Target, an EthD family reductase from bacteria: MYKVIFMLKFRKDITPDYARKEWLGSHGALALTIPGLRRYVQNHWMAPAEGHEQVYDGSLELFFDSEEAFKTSFASPEGTAMLKDDLRLFDRSMTPAYVGGVVEEHVMLEGNIHAGTKEVYV

Starting nanobody, numbered sequentially along the chain: EVQLVESGGGLVQPGGSLRLSCAASGGTSSDYVMGWFRQAPGKEREFVAAILLSINAPAYADSVKGRFTISADNSKNTAYLQMNSLKPEDTAVYYCAKRTRDGNDDWGQGTLVTVSS

All structures and binding effects are computational predictions; none was measured experimentally.

## Variant 1: Ala50 and Ile51

Changing alanine 50 to glutamine and isoleucine 51 to threonine in the binder's CDR2 loop is predicted to hurt binding. Both mutations add polarity, but neither design is placed reliably on the target, so contacts cannot explain the decline. The starting design remains the reference.

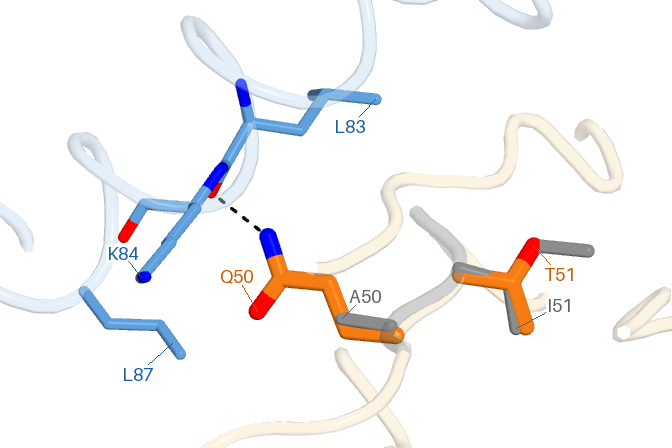
Alanine 50 to glutamine and isoleucine 51 to threonine near target Leu83, Lys84 and Leu87, with the old binder overlaid on the new pose (old side chains gray, new orange, target blue). These views use one predicted model apiece and draw its polar contacts as dashes; the discussion ignores those that don't recur across predictions.

## Variant 2: Ile55 and Ala57

According to the prediction, mutating isoleucine 55 to leucine and alanine 57 to proline makes the binder worse at holding the target. Proline may constrain CDR2, but the binding geometry is too uncertain to tell. Neither mutation is kept.

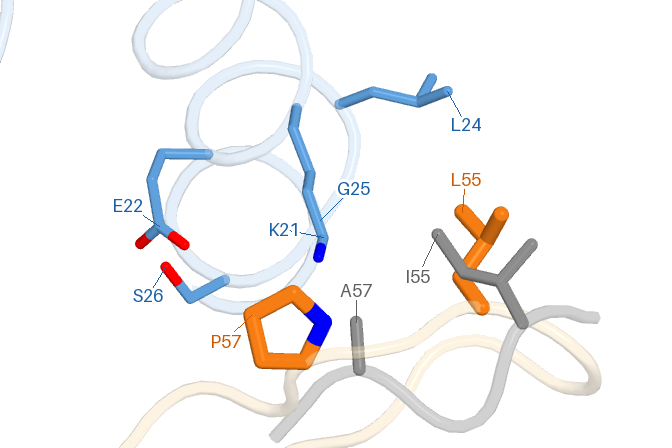
Isoleucine 55 to leucine and alanine 57 to proline, with target Leu24, Gly25 and Ser26.

## Variant 3: Leu52, Ile55 and Pro58

Relative to the reference, leucine 52 to alanine, isoleucine 55 to lysine and proline 58 to aspartate give a poorer predicted binder. CDR2 trades hydrophobic surface for charge, with no dependable pose to interpret. The reference stands.

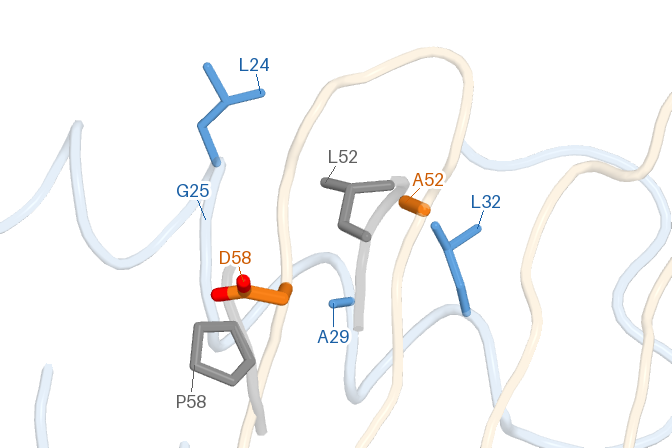
Leucine 52 to alanine and proline 58 to aspartate, with target Leu24, Ala29 and Leu32.

## Variant 4: Leu52 and Arg101

This variant carries leucine 52 to methionine and arginine 101 to glutamate; computed affinity decreases. CDR2 gains a more flexible side chain and CDR3 a reversed charge, but the placement stays unresolved, as does the cause. Both are dropped.

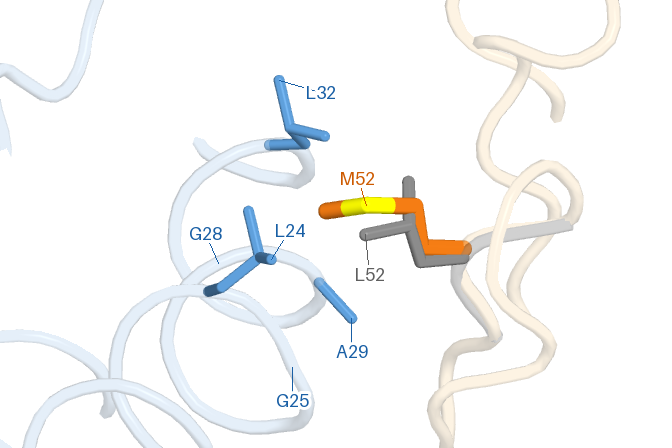
Leucine 52 to methionine, with target Gly28, Ala29 and Leu32.

## Variant 5: Ala57, Pro58 and Arg99

Changing alanine 57 to serine, proline 58 to aspartate and arginine 99 to phenylalanine hurts modelled binding. Again, no trustworthy contacts are available to explain it, and the reference is unchanged.

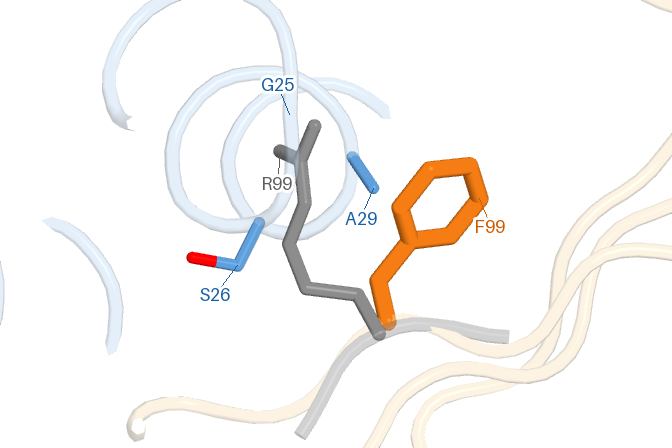
Arginine 99 to phenylalanine near target Gly25, Ser26 and Ala29, with the old binder overlaid on the new pose.

## Variant 6: Val33 and Leu52

Mutating valine 33 to leucine in CDR1 and leucine 52 to isoleucine in CDR2 is predicted to make the binder better at holding the target. A well-defined pose now appears on a target helix: binder Leu33 rests against target Leu32, and binder Ile52 against target Ala29 and Leu32. A better hydrophobic fit is the likely reason, though neither mutation can be credited alone. This variant becomes the reference.

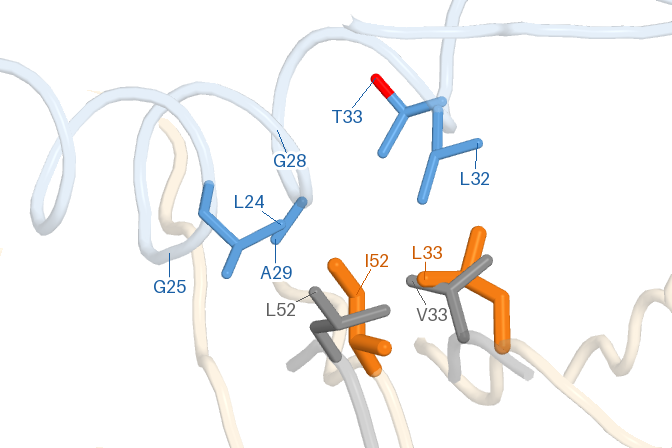
Valine 33 to leucine and leucine 52 to isoleucine, with target Ala29, Leu32 and Thr33.

## Variant 7: Tyr32 and Leu33

Tyrosine 32 to isoleucine and leucine 33 to valine give a predicted binder roughly equivalent to the reference. Both smaller side chains still meet target Leu32. Binder Ile52 gains contact with target Gly28, and binder Arg99 a hydrogen bond to the target Ile34 backbone, while binder Phe47 loses target Glu78. These shifts may offset each other, and the reference is retained.

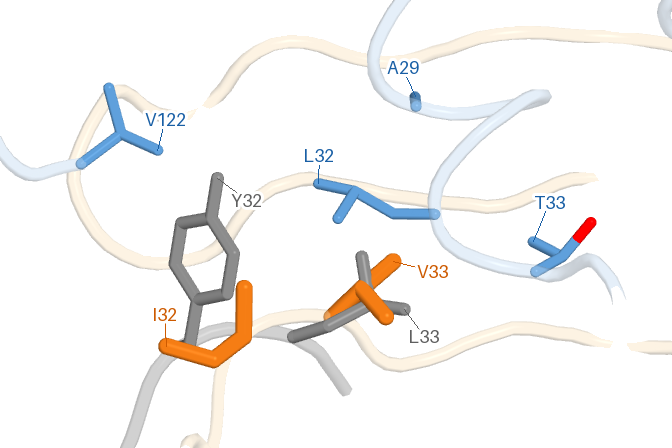
Tyrosine 32 to isoleucine and leucine 33 to valine, with target Leu32, Thr33 and Val122.

## Variant 8: Arg99 and Gly103

With arginine 99 to threonine and glycine 103 to asparagine in CDR3, predicted affinity falls sharply. In the reference, binder Arg99 hydrogen-bonds to the target Leu32 backbone and binder Gly103 grazes target Arg38; the variant has no reliable placement. Threonine is probably too short to make that bond, although the asparagine may also contribute. Both are discarded.

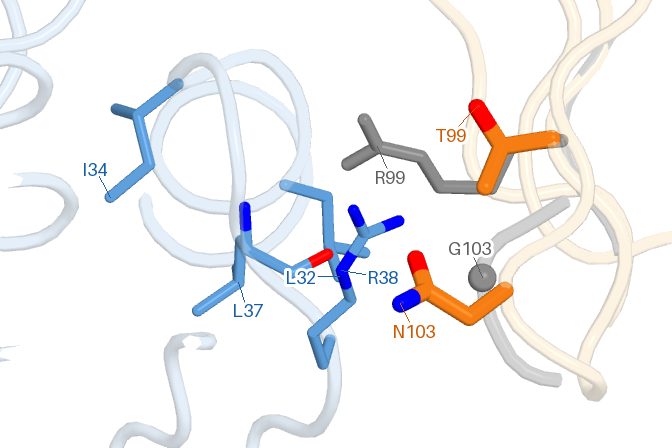
Arginine 99 to threonine and glycine 103 to asparagine, overlaid on the earlier pose, with target Leu32, Ile34, Leu37 and Arg38.

## Variant 9: Arg99

Changing arginine 99 to tyrosine alone severely hurts predicted binding. The defined pose disappears, and with it the hydrogen bond to the target Leu32 backbone. Arginine's long, flexible side chain can donate hydrogen bonds to backbone carbonyls in several directions, which a rigid phenol probably cannot reproduce. Arg99 stays.

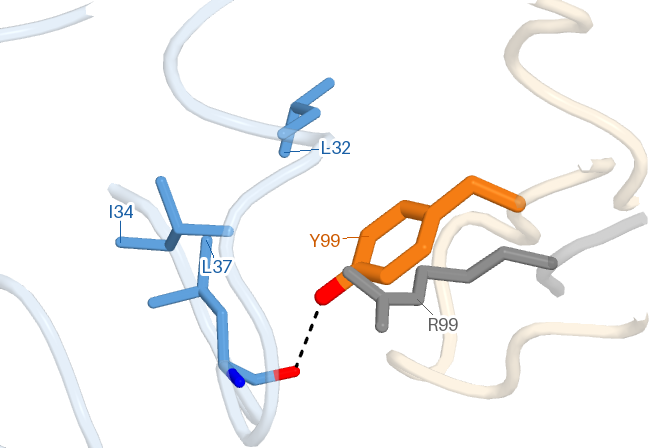
Arginine 99 to tyrosine, with target Leu32, Ile34 and Leu37.

## Variant 10: Tyr32

According to the prediction, tyrosine 32 to valine makes the binder better at holding the target. Valine keeps the contact with target Leu32 and adds target Val122. Nearby, binder Leu33 gains target Thr33, binder Ile52 gains target Gly28, and binder Arg99 bonds to the target Ile34 backbone.

A compact side chain may let the loops settle closer. Size alone is an incomplete explanation, since isoleucine here, paired with valine at 33, brings no net gain in variant 7. Val32 enters the reference.

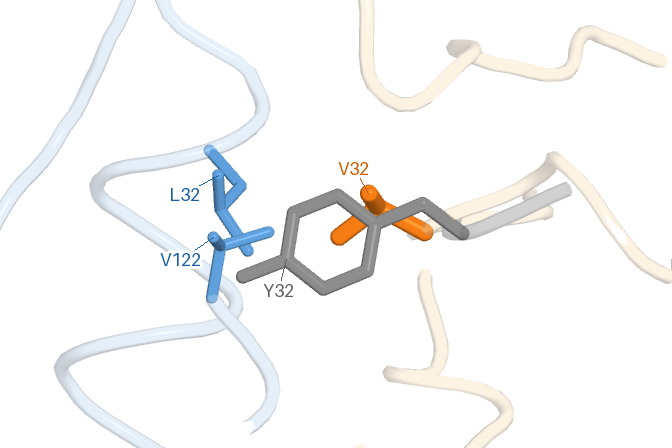
Tyrosine 32 to valine, with target Leu32 and Val122.

## Variant 11: Ile55, Arg99 and Gly103

Isoleucine 55 to leucine, arginine 99 to phenylalanine and glycine 103 to tyrosine together make a far poorer predicted binder. In the reference, Ile55 lies against target Leu24, Arg99 bonds to the backbone of target Leu32 and Ile34, and the Gly103 backbone bonds to target Arg38. The variant cannot be positioned with confidence. Phenylalanine's lack of side-chain hydrogen-bond donors is a plausible cause, but is not isolated here. None of the three is kept.

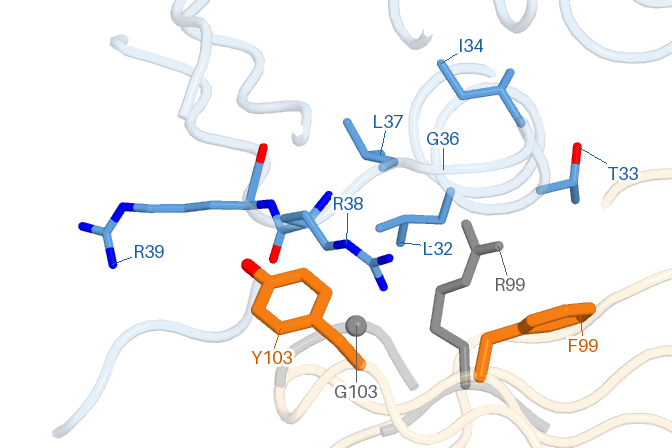
Arginine 99 to phenylalanine and glycine 103 to tyrosine, overlaid on the earlier pose, with target Leu32, Ile34, Leu37 and Arg38.

## Variant 12: Asp31, Pro58 and Thr100

This variant carries aspartate 31 to threonine, proline 58 to alanine and threonine 100 to serine; computed affinity increases. Binder positions 31 and 100 make no persistent target contact before or after, and position 58 only brushes target Ser26 and Ala29 in either form. Elsewhere, binder Arg101 gains target Tyr121 while binder Ile52 loses target Gly28. The contacts do not clearly explain the gain, which may arise from loop shape. All three mutations are carried forward.

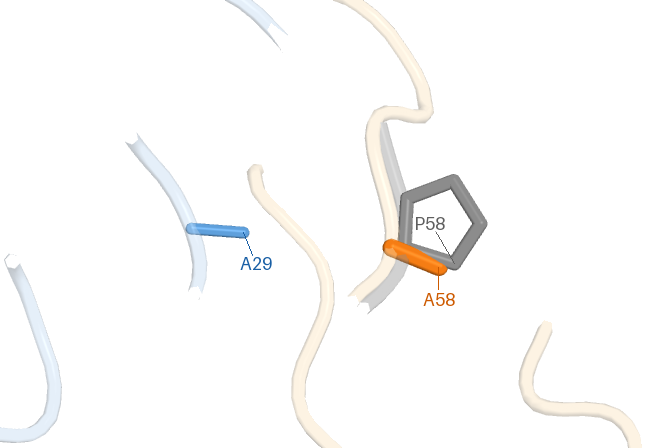
Proline 58 to alanine, with target Ala29.

## Variant 13: Ile52 and Gly103

Changing isoleucine 52 to valine and glycine 103 to asparagine greatly hurts modelled binding. Binder Ile52 spans target Ala29, Leu32 and Val122, whereas the shorter valine reaches only Ala29. The asparagine goes beyond glycine's faint contacts, lying against target Arg38 and hydrogen-bonding to its backbone. However, binder Val32 loses target Val122, and binder Arg99 its bond to target Ile34. The losses appear to outweigh the new bond, though either mutation could be responsible. The reference is unchanged.

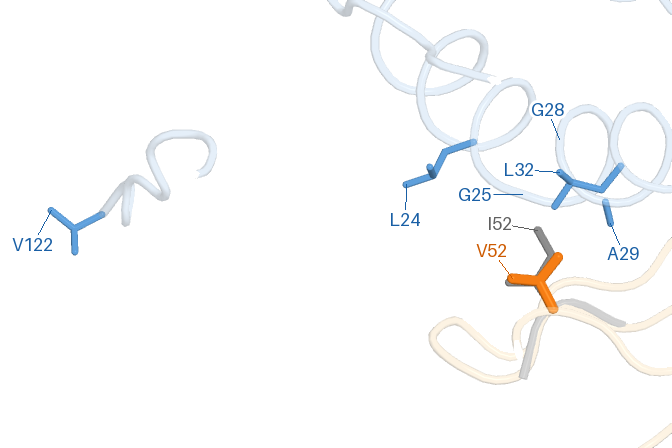
Isoleucine 52 to valine, with target Ala29, Leu32 and Val122.

## Variant 14: Ile55

Mutating isoleucine 55 to phenylalanine is expected to make the binder worse at holding the target. The ring preserves the contact with target Leu24, but binder Val32 and Arg101 lose target Val122 and Tyr121, respectively. The extra bulk may nudge the binder away from that target loop. Ile55 is retained.

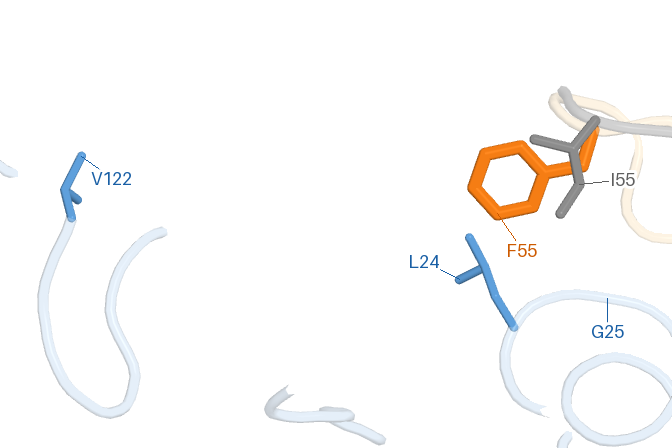
Isoleucine 55 to phenylalanine, with target Leu24, Gly25 and Val122.

## Variant 15: Ser54 and Arg99

Relative to the reference, serine 54 to methionine and arginine 99 to phenylalanine give a much poorer predicted binder. Beforehand, Ser54 only skims target Tyr121 and Val122, while Arg99 bonds to the backbone of target Leu32 and Ile34; afterward, no dependable pose remains. As in variant 9, losing arginine is the likely cause, though methionine may play a part. Neither mutation is adopted.

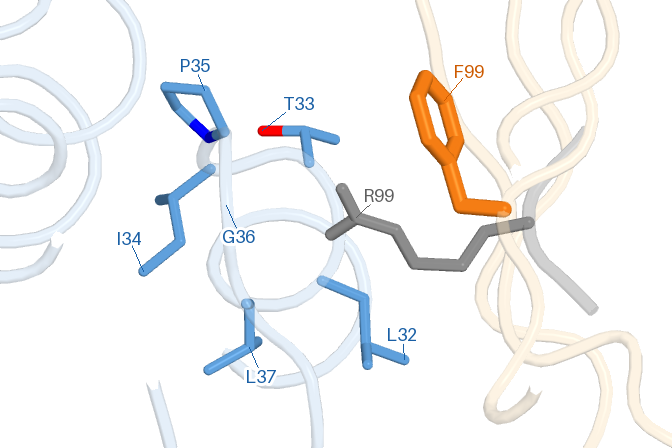
Arginine 99 to phenylalanine, overlaid on the earlier pose, with target Leu32, Ile34 and Leu37.

## Variant 16: Ser30 and Asp105

With serine 30 to arginine and aspartate 105 to tyrosine, predicted affinity increases. Neither original residue contacts the target consistently. The arginine now lightly touches target Val122, and the tyrosine grazes target Leu32 and Thr33. Binder Phe37 gains target Thr33, binder Ile52 regains target Gly28, and binder Ala59 exchanges target Ala29 for Ser26, while binder Val32 loses target Val122. Because the new direct contacts are faint, the pair may act by adjusting how the binder sits on the helix. Both mutations are kept.

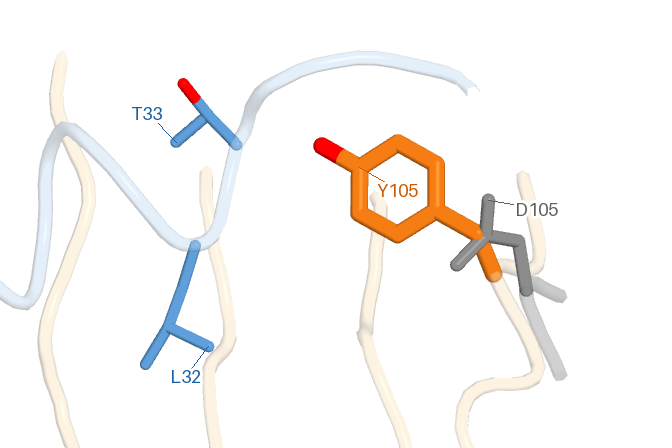
Aspartate 105 to tyrosine, with target Leu32 and Thr33.

## Final design and target preferences

Variant 16 is the best design overall and is predicted to bind far better than the start. It carries the new residues Arg30, Thr31, Val32, Leu33, Ile52, Ala58, Ser100 and Tyr105.

Final sequence: EVQLVESGGGLVQPGGSLRLSCAASGGTSRTVLMGWFRQAPGKEREFVAAIILSINAAAYADSVKGRFTISADNSKNTAYLQMNSLKPEDTAVYYCAKRSRDGNYDWGQGTLVTVSS

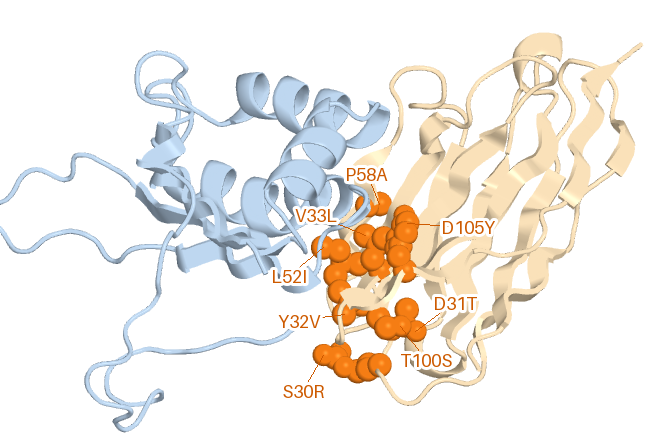
The whole final complex, with the target pale blue, the binder pale orange and side chains that differ from the start as orange spheres.

The predictions favor a binder that covers the target's helical surface from Leu24 to Thr33 with well-fitted hydrophobic side chains. Binder Leu33 and Ile52 converge on target Ala29 and Leu32, binder Ile55 covers target Leu24, and the binder's small Ala57 and Ala59 fit against target Gly25, Ser26 and Leu30. In the framework, Phe37 meets target Thr33 and Glu78, Phe47 meets target Leu30 and Thr33, and Asp62 forms a salt bridge with target Lys84.

At the end of the helix, the predictions favor arginine at binder position 99, which hydrogen-bonds to the backbone of target Leu32, Ile34 and Leu37. Every variant that replaces it fares worse. They also prefer aliphatic to aromatic side chains at binder positions 32 and 55: valine over tyrosine, and isoleucine over phenylalanine. Shortening Ile52 and replacing Gly103 look best avoided too, although these are tested only alongside other mutations.